# Editing a minibinder against RelE

The target is the addiction module toxin RelE.

Target sequence: MYRVFRSEWYEKKLEKLDKSEQERIIKFEQSLKIEPYNGRPLGYKFFREKKFDGKRVIFLVYEEHQSVFLITITNKKAQQHEIDLIKSNLEVYKEELEKRIKEL

Starting binder sequence: MEEYARLYQAAEDAADDEEEERYLRELAELMRSRGHSVSAERGKRLAARMLENGQDPPDFDRAIEEAAREGDPEALAEYVTGLYYYQQL

Structure prediction before any mutation:
Amino acid sequence: MYRVFRSEWYEKKLEKLDKSEQERIIKFEQSLKIEPYNGRPLGYKFFREKKFDGKRVIFLVYEEHQSVFLITITNKKAQQHEIDLIKSNLEVYKEELEKRIKEL
Amino acid sequence: MEEYARLYQAAEDAADDEEEERYLRELAELMRSRGHSVSAERGKRLAARMLENGQDPPDFDRAIEEAAREGDPEALAEYVTGLYYYQQL
């Protein structure tokens, strides 16, 4: 079973969604504990997206830590810029996840 | 080519991944019925190659738009079929 962590960026985005959207996304979060690859790749098998009502949850899968890191929630218009930004910072996200795991 | 573009736009505007996949399958089947097809194996090879090279759905979108603009239905079929299999990886 995988652990699921939220970035601060993701949490801020989630808080701004309506209740119905939040509930669907939280249900998806639970699915990632069993199906960490639930979604579609964004250039790497570990870098994935899942679409909800025109919005997309962007997440990273770390098999070596049995963990998923939820990075942000984006829309189609902003998606390419945010994807490129995340790709440029993959090592930063890995280090942040590892830090969180050590703090458990 | 207009009908192909319309189905592709519907896939782009889909509300969720399952709806998008359904439209892409419909598009691929329409292209096949009109003789603009590539094999599933060729599509799977393109999908694997794109993932291996770090390419993503926007890269497929650009290739599909270029094939449509150039009036190249075989290239369009290859990239649409490739995208369909890529999204299942």

All structures here are computer models, and all effects on binding are predicted from them rather than measured.

1. Problem: Does editing the binder with Glu78→Tyr + Leu83→Tyr do anything to predicted binding? Solution: Yes, it strengthens it, and this mutant becomes the working design. Neither original residue has a steady contact with RelE. Tyr78 still has none, but Tyr83 hydrogen-bonds to target Arg40, which a leucine side chain cannot do, and binder Tyr86 gains a hydrogen bond to the backbone of target Pro41. Position 83 is the likelier contributor, although the edits are not tested separately.

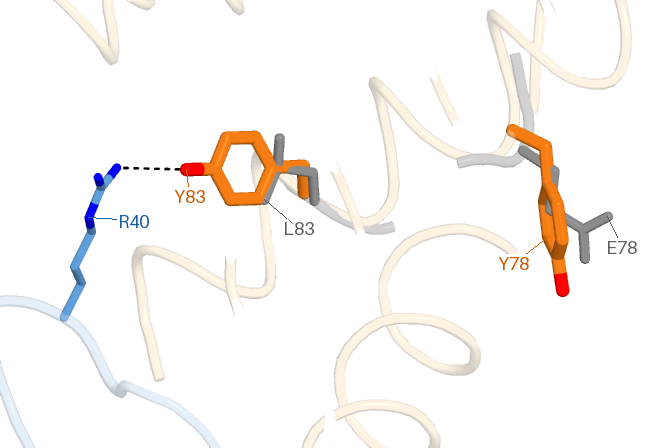
Leu83→Tyr and Glu78→Tyr are shown with target Arg40, with old side chains gray, new ones orange and target residues blue. Throughout, dashed lines are the polar contacts of just the one model drawn; the text goes by what most predictions agree on, which may be fewer bonds.

2. Problem: Which direction does predicted binding move with Glu12→Asp + Tyr86→Ser + Leu89→Ala? Solution: Sharply downward, and the mutant has no reliable placement on RelE. In the working design, binder Glu12 contacts target Lys51 and Lys76, while the backbone of binder Leu89 bonds to target Lys45 and Arg48. Binder Tyr86 rests on target Pro41 and bonds to the backbones of that proline and Gly43. Serine is probably too short to do the same, but any of the edits could contribute.

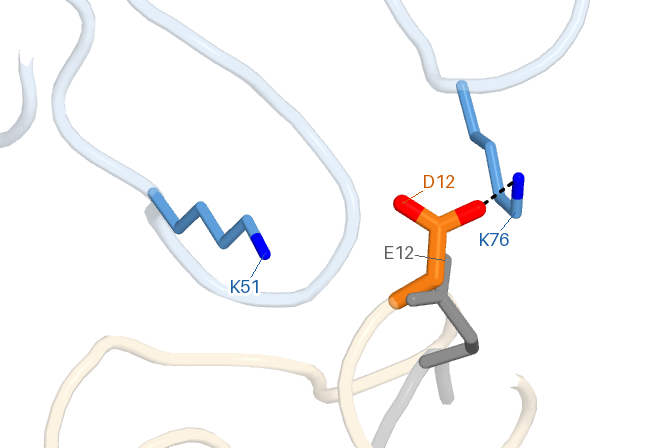
Glu12→Asp is shown with target Lys51 and Lys76.

3. Problem: Is Glu12→Tyr + Tyr86→Ile predicted to be a help, a hindrance or neither? Solution: A large hindrance, leaving no trustworthy model of the complex. Tyrosine lacks the charge that pairs binder Glu12 with target Lys76, and isoleucine has no hydroxyl to offer the target backbone at Pro41 and Gly43. Either loss could matter.

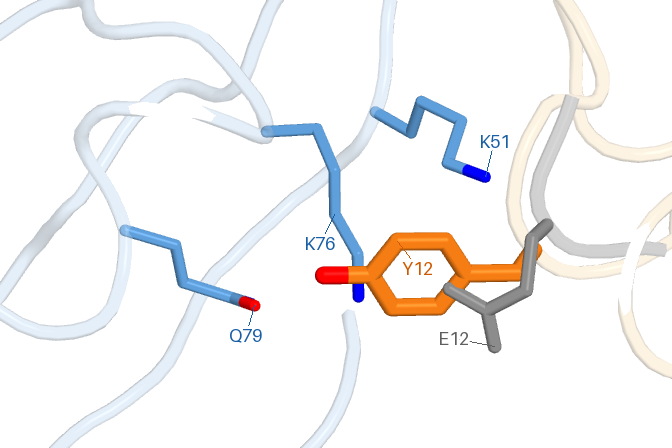
Glu12→Tyr is overlaid on the earlier design's pose, with target Lys51, Lys76 and Gln79.

4. Problem: If the working design acquires Arg62→Met + Tyr83→Lys, where is binding expected to move? Solution: Far downward, with the binder's position left uncertain. Binder Arg62 only grazes target Gln80, whereas binder Tyr83 hydrogen-bonds to target Arg40. Replacing that bond with a positive charge near the arginine is a plausible cause, though the methionine cannot be ruled out.

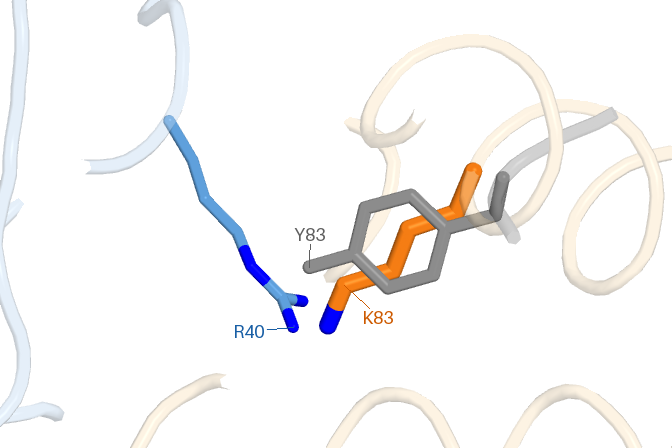
Tyr83→Lys is shown with target Arg40.

5. Problem: Does Asp56→Asn + Pro73→Arg change modelled binding at all? Solution: Yes, it strengthens it, and both edits are carried forward. Binder Asp56 lies against target Leu42 and forms a salt bridge with target Lys87. Asn56 gives up the bridge but touches both Leu42 and Ile83 of RelE, suggesting that a neutral amide suits this hydrophobic patch. Binder position 73 has no steady contact before or after, so any effect there is probably indirect.

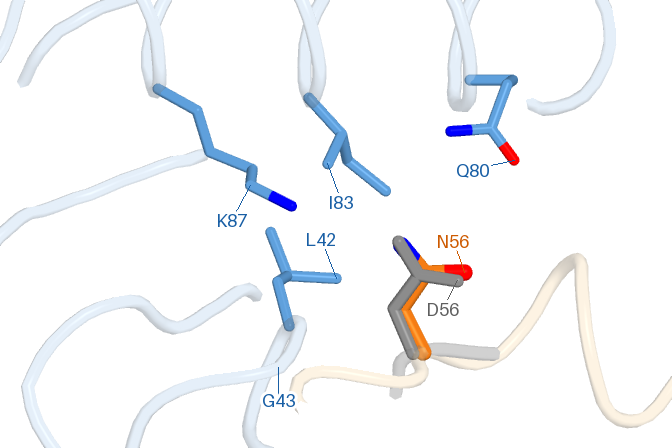
Asp56→Asn is shown with target Leu42, Gly43, Gln80, Ile83 and Lys87.

6. Problem: Which way does computed binding move with Glu21→Arg? Solution: Strongly upward, and Arg21 joins the working design. Neither side chain at this position in the binder's second helix engages RelE steadily. Elsewhere, binder Glu12 picks up its salt bridge to target Lys76 again, binder Asp17 stops packing against target Lys50, and binder Tyr83 loses its bond to target Arg40. These contacts do not explain so large a gain.

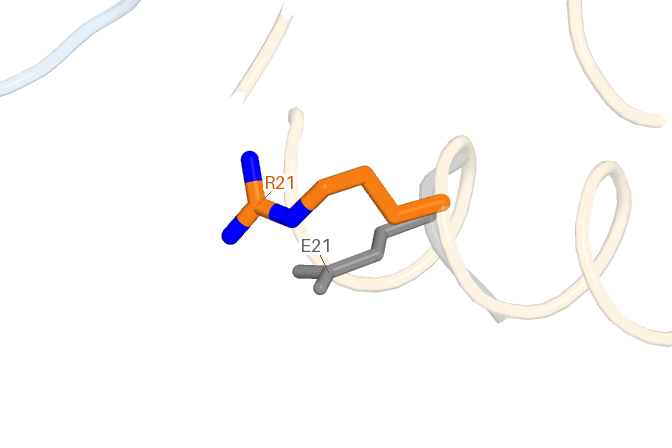
Glu21→Arg is shown with no target residue close enough to draw.

7. Problem: What is the predicted verdict on Leu89→Lys: help, hindrance or neither? Solution: A major hindrance, and no dependable bound arrangement emerges. Leu89, the binder's last residue, hydrogen-bonds through its backbone to target Lys45. Lysine has the same backbone, so the likely trouble is its positive side chain near target Lys45 and Arg48.

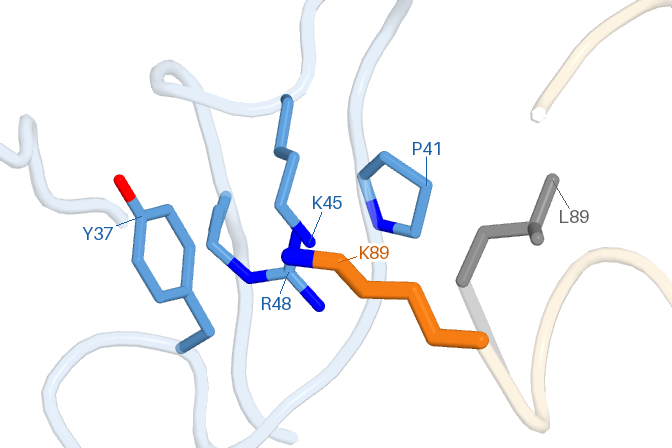
Leu89→Lys is overlaid on the earlier design's pose, with target Tyr37, Pro41, Lys45 and Arg48.

8. Problem: Suppose the working design takes on Glu12→Asp + Pro57→Leu; where does predicted binding go? Solution: Downward, so neither edit stays. Asp12 preserves the bonds to target Lys51 and Lys76, and Leu57 reaches beyond target Leu42 to Arg40 and Glu49. Binder Asp17 and Gln87 also gain contacts with target Arg40, but binder Tyr86 loses its bond to the backbone of target Pro41. That loss, or the removal of a rigid proline from the fourth helix, may outweigh the additions.

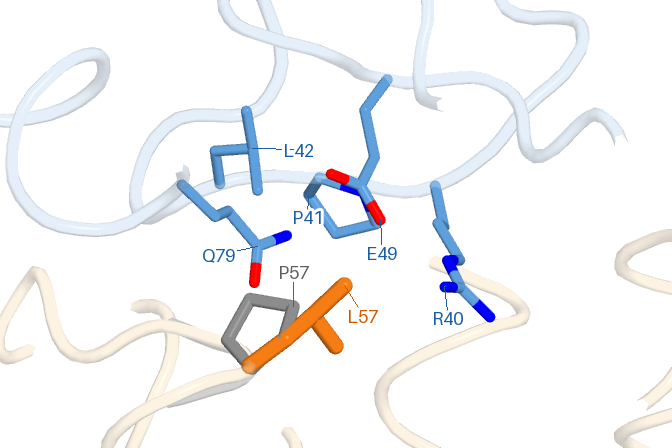
Pro57→Leu is shown with target Arg40, Pro41, Leu42, Glu49 and Gln79.

9. Problem: Does Asp17→Thr have any effect on predicted binding? Solution: Yes, it weakens it greatly, and the binder cannot be placed with confidence. Asp17, in the second helix, forms a salt bridge with target Lys50 and a hydrogen bond to the backbone of target Lys51. Threonine is uncharged and branched, so this lone edit suggests that the carboxylate matters.

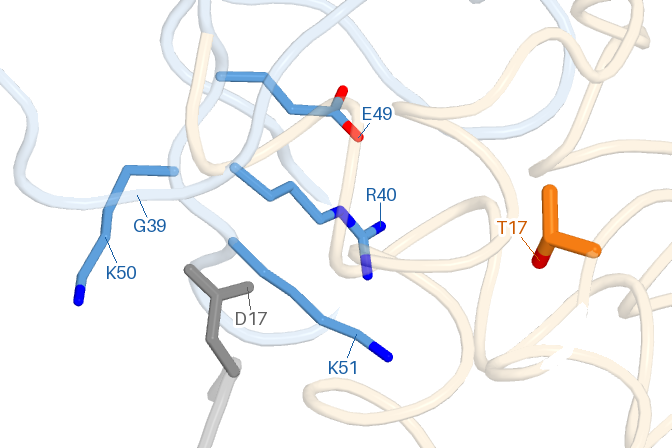
Asp17→Thr is overlaid on the earlier design's pose, with target Gly39, Arg40, Glu49, Lys50 and Lys51.

10. Problem: In which direction does Ala15→Lys + Leu89→Asp move modelled binding? Solution: Steeply downward, without a convincing docked structure. Both original loop residues work through their backbones, Ala15 with the backbone of target Asp53 and Leu89 with target Lys45. Aspartate might seem a good partner for that lysine, yet the pair of edits fares badly. Position 89 may disfavor either charge, or lysine may fit poorly at position 15.

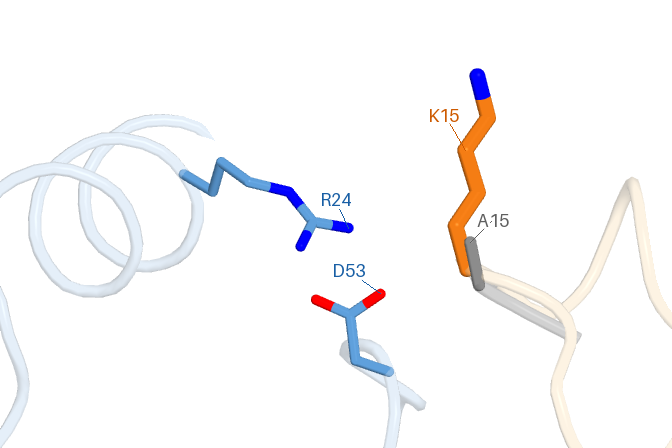
Ala15→Lys is shown with target Arg24 and Asp53.

11. Problem: Is Glu12→Asp + Leu51→Thr + Asn56→Glu expected to help binding, hinder it or do neither? Solution: It hinders predicted binding severely, leaving the geometry of the complex in doubt. Binder Leu51, in the third helix, covers target Pro41, Gly43 and Tyr44, a surface that the smaller, polar threonine probably fills less well. Glu56 returns a charge near target Leu42, and Asp12 shortens the partner of target Lys76. Their separate effects are unknown.

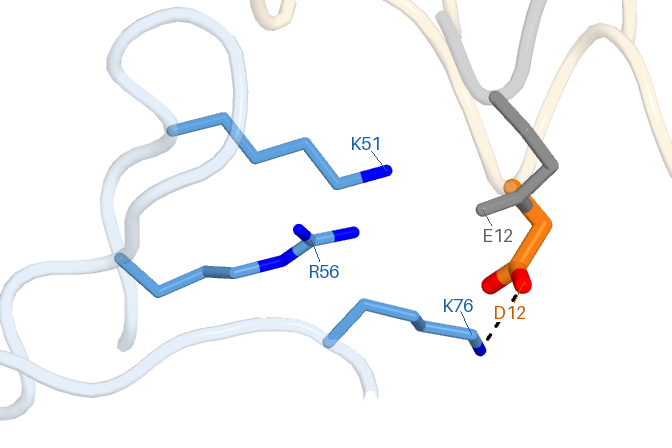
Glu12→Asp is shown with target Lys51, Arg56 and Lys76.

12. Problem: If Asp13→Lys + Glu20→Asp + Tyr83→Glu enters the working design, which way is binding predicted to move? Solution: Far downward, with no well-defined binding position. Beforehand, binder Asp13 just brushes target Lys51, as binder Tyr83 does target Arg40, while binder Glu20 forms salt bridges with both. Aspartate may be too short to span the pair, and Lys13 may repel the target lysine, but no edit is isolated.

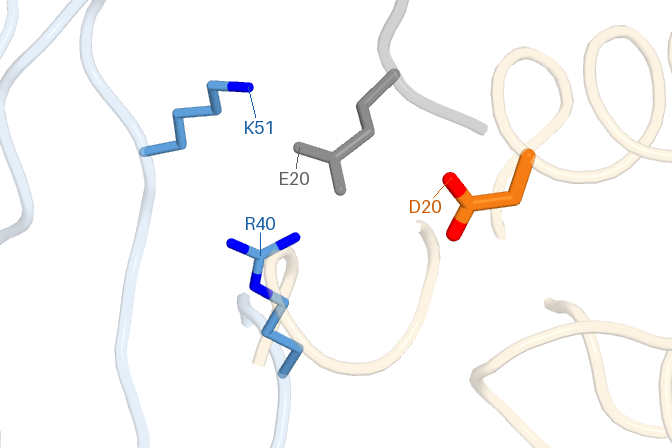
Glu20→Asp is overlaid on the earlier design's pose, with target Arg40 and Lys51.

13. Problem: Does Glu12→Leu + Lys44→Arg + Gln87→Met make any difference to computed binding? Solution: Yes, it strengthens it, and all three edits are kept. Leu12 retains the backbone hydrogen bond to target Lys51 without the salt bridge to target Lys76, so that bridge appears dispensable here. Met87 lies against target Arg40 as glutamine does, perhaps suiting the arginine's hydrocarbon stem better. Binder Pro57 now meets that arginine too, and binder Tyr83 regains its hydrogen bond to it. Binder position 44 still has no steady contact, and the credit belongs to the set.

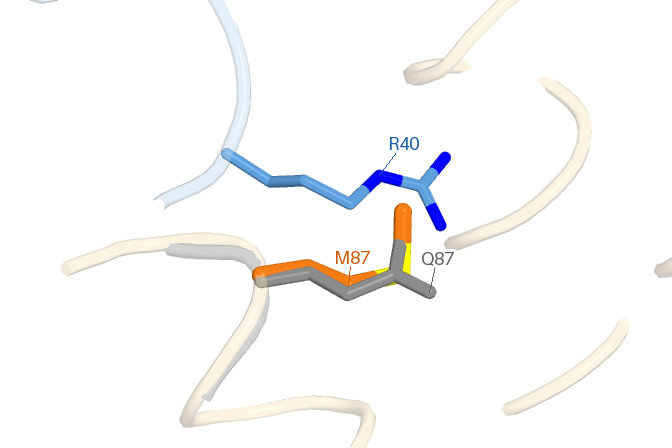
Gln87→Met is shown with target Arg40.

14. Problem: Where does predicted binding move with Ala11→Ile + Tyr83→Glu? Solution: A long way down. Ile11, in the first helix, loses alanine's backbone hydrogen bond to target Lys51, and binder Asp17 loses its bond to that lysine's backbone. Glu83 scarcely reaches target Arg40 despite its complementary charge, suggesting that tyrosine's reach and shape count for more. A new contact between binder Leu89 and target Pro41 evidently does not compensate.

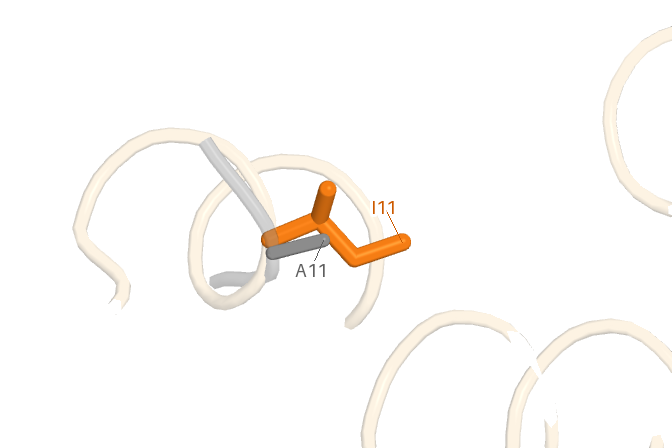
Ala11→Ile is shown with no target residue near enough to draw.

15. Problem: Is Ala14→Glu + Asp17→Glu a help, a hindrance or neither for modelled binding? Solution: A large hindrance. Glu14 loses alanine's backbone bond to target Lys51 and only skims target Asp53. Glu17 keeps the salt bridge to target Arg40 and adds a backbone-to-backbone bond with target Lys51, but it now touches target Lys50 without a salt bridge. The longer side chains may upset a close fit along this strand of RelE.

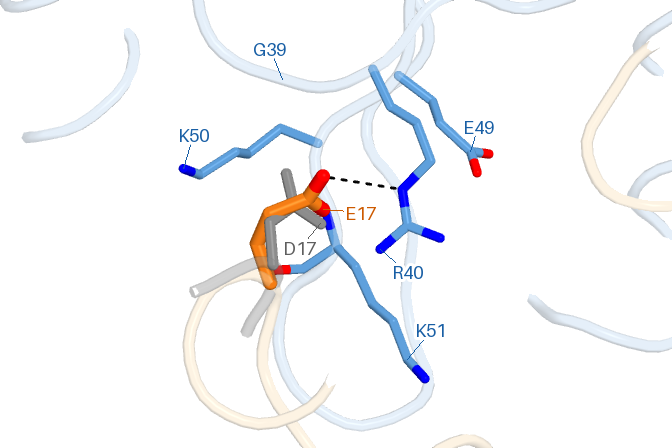
Asp17→Glu is shown with target Gly39, Arg40, Glu49, Lys50 and Lys51.

16. Problem: Should the working design acquire Glu20→Arg + Asn56→His, what happens to predicted binding? Solution: It drops heavily, and the models offer no credible complex. Arg20 puts a positive charge where glutamate pairs with target Arg40 and Lys51, so repulsion is likely. Histidine may also be too bulky for asparagine's place against target Leu42 and Ile83.

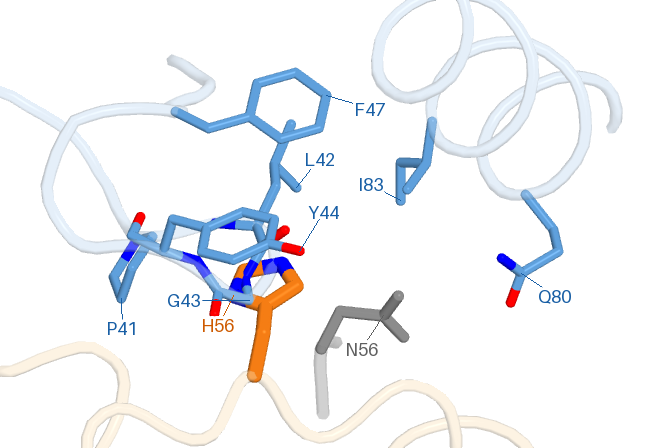
Asn56→His is overlaid on the earlier design's pose, with target residues including Leu42, Tyr44, Gln80 and Ile83.

17. Problem: Does Asn56→Asp + Tyr83→Leu do anything to predicted binding? Solution: Yes, it weakens it greatly, and the working design stands. Both edits restore starting residues. Asp56 leaves target Leu42 and Ile83 for a glancing contact with target Tyr44, while Leu83 rests against target Arg40 without a hydrogen bond. This supports keeping Asn56 and Tyr83, without showing which matters more.

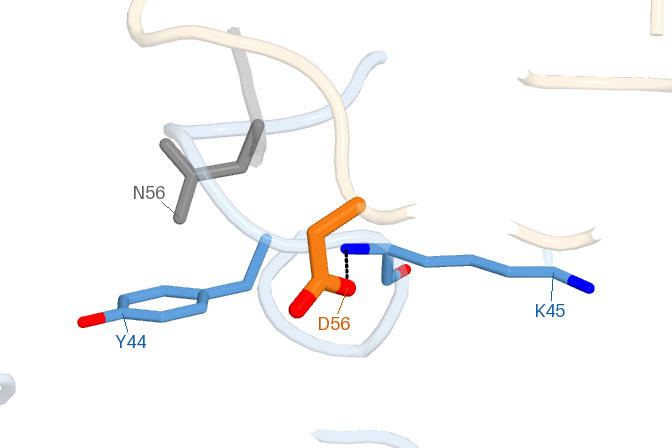
Asn56→Asp is shown with target Tyr44 and Lys45, with the old binder laid onto the new pose.

The best design overall is mutant 13, which has a confidently modelled interface and is predicted to bind far better than the start. It carries Glu12→Leu + Glu21→Arg + Lys44→Arg + Asp56→Asn + Pro73→Arg + Glu78→Tyr + Leu83→Tyr + Gln87→Met.

Final binder sequence: MEEYARLYQAALDAADDEEERRYLRELAELMRSRGHSVSAERGRRLAARMLENGQNPPDFDRAIEEAAREGDREALAYYVTGYYYYMQL

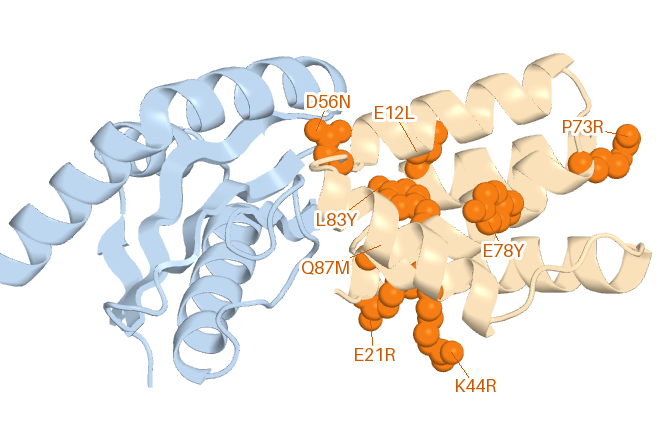
The final complex shows the target in pale blue and the binder in pale orange, with side chains that differ from the start as orange spheres.

Against RelE's basic Arg40, Lys50 and Lys51, the predictions favor well-placed acids, namely binder Asp17 and Glu20. Nearby, binder positions 11, 12, 14 and 15 offer backbone bonds to target Lys51 and Asp53, with small alanines apparently preferred at 11, 14 and 15. Negative charge is not favored everywhere: outside the steady contacts, binder position 21 does much better with arginine than glutamate.

The predictions also favor uncharged packing, with binder Leu51, Asn56, Pro57 and Pro58 covering the target's Arg40 to Tyr44 loop and its helix around Ile83. Binder Tyr83 and Met87 engage target Arg40, binder Tyr86 brings a ring and a hydroxyl to target Pro41 and Gly43, and binder Leu89 bonds through its backbone to target Lys45 and Arg48. The clearest things to avoid in the binder are threonine at 17 and lysine at 89. Combined edits also argue against shortening Glu20 or reversing its charge, placing an acid at 56, and replacing Tyr83 or Tyr86.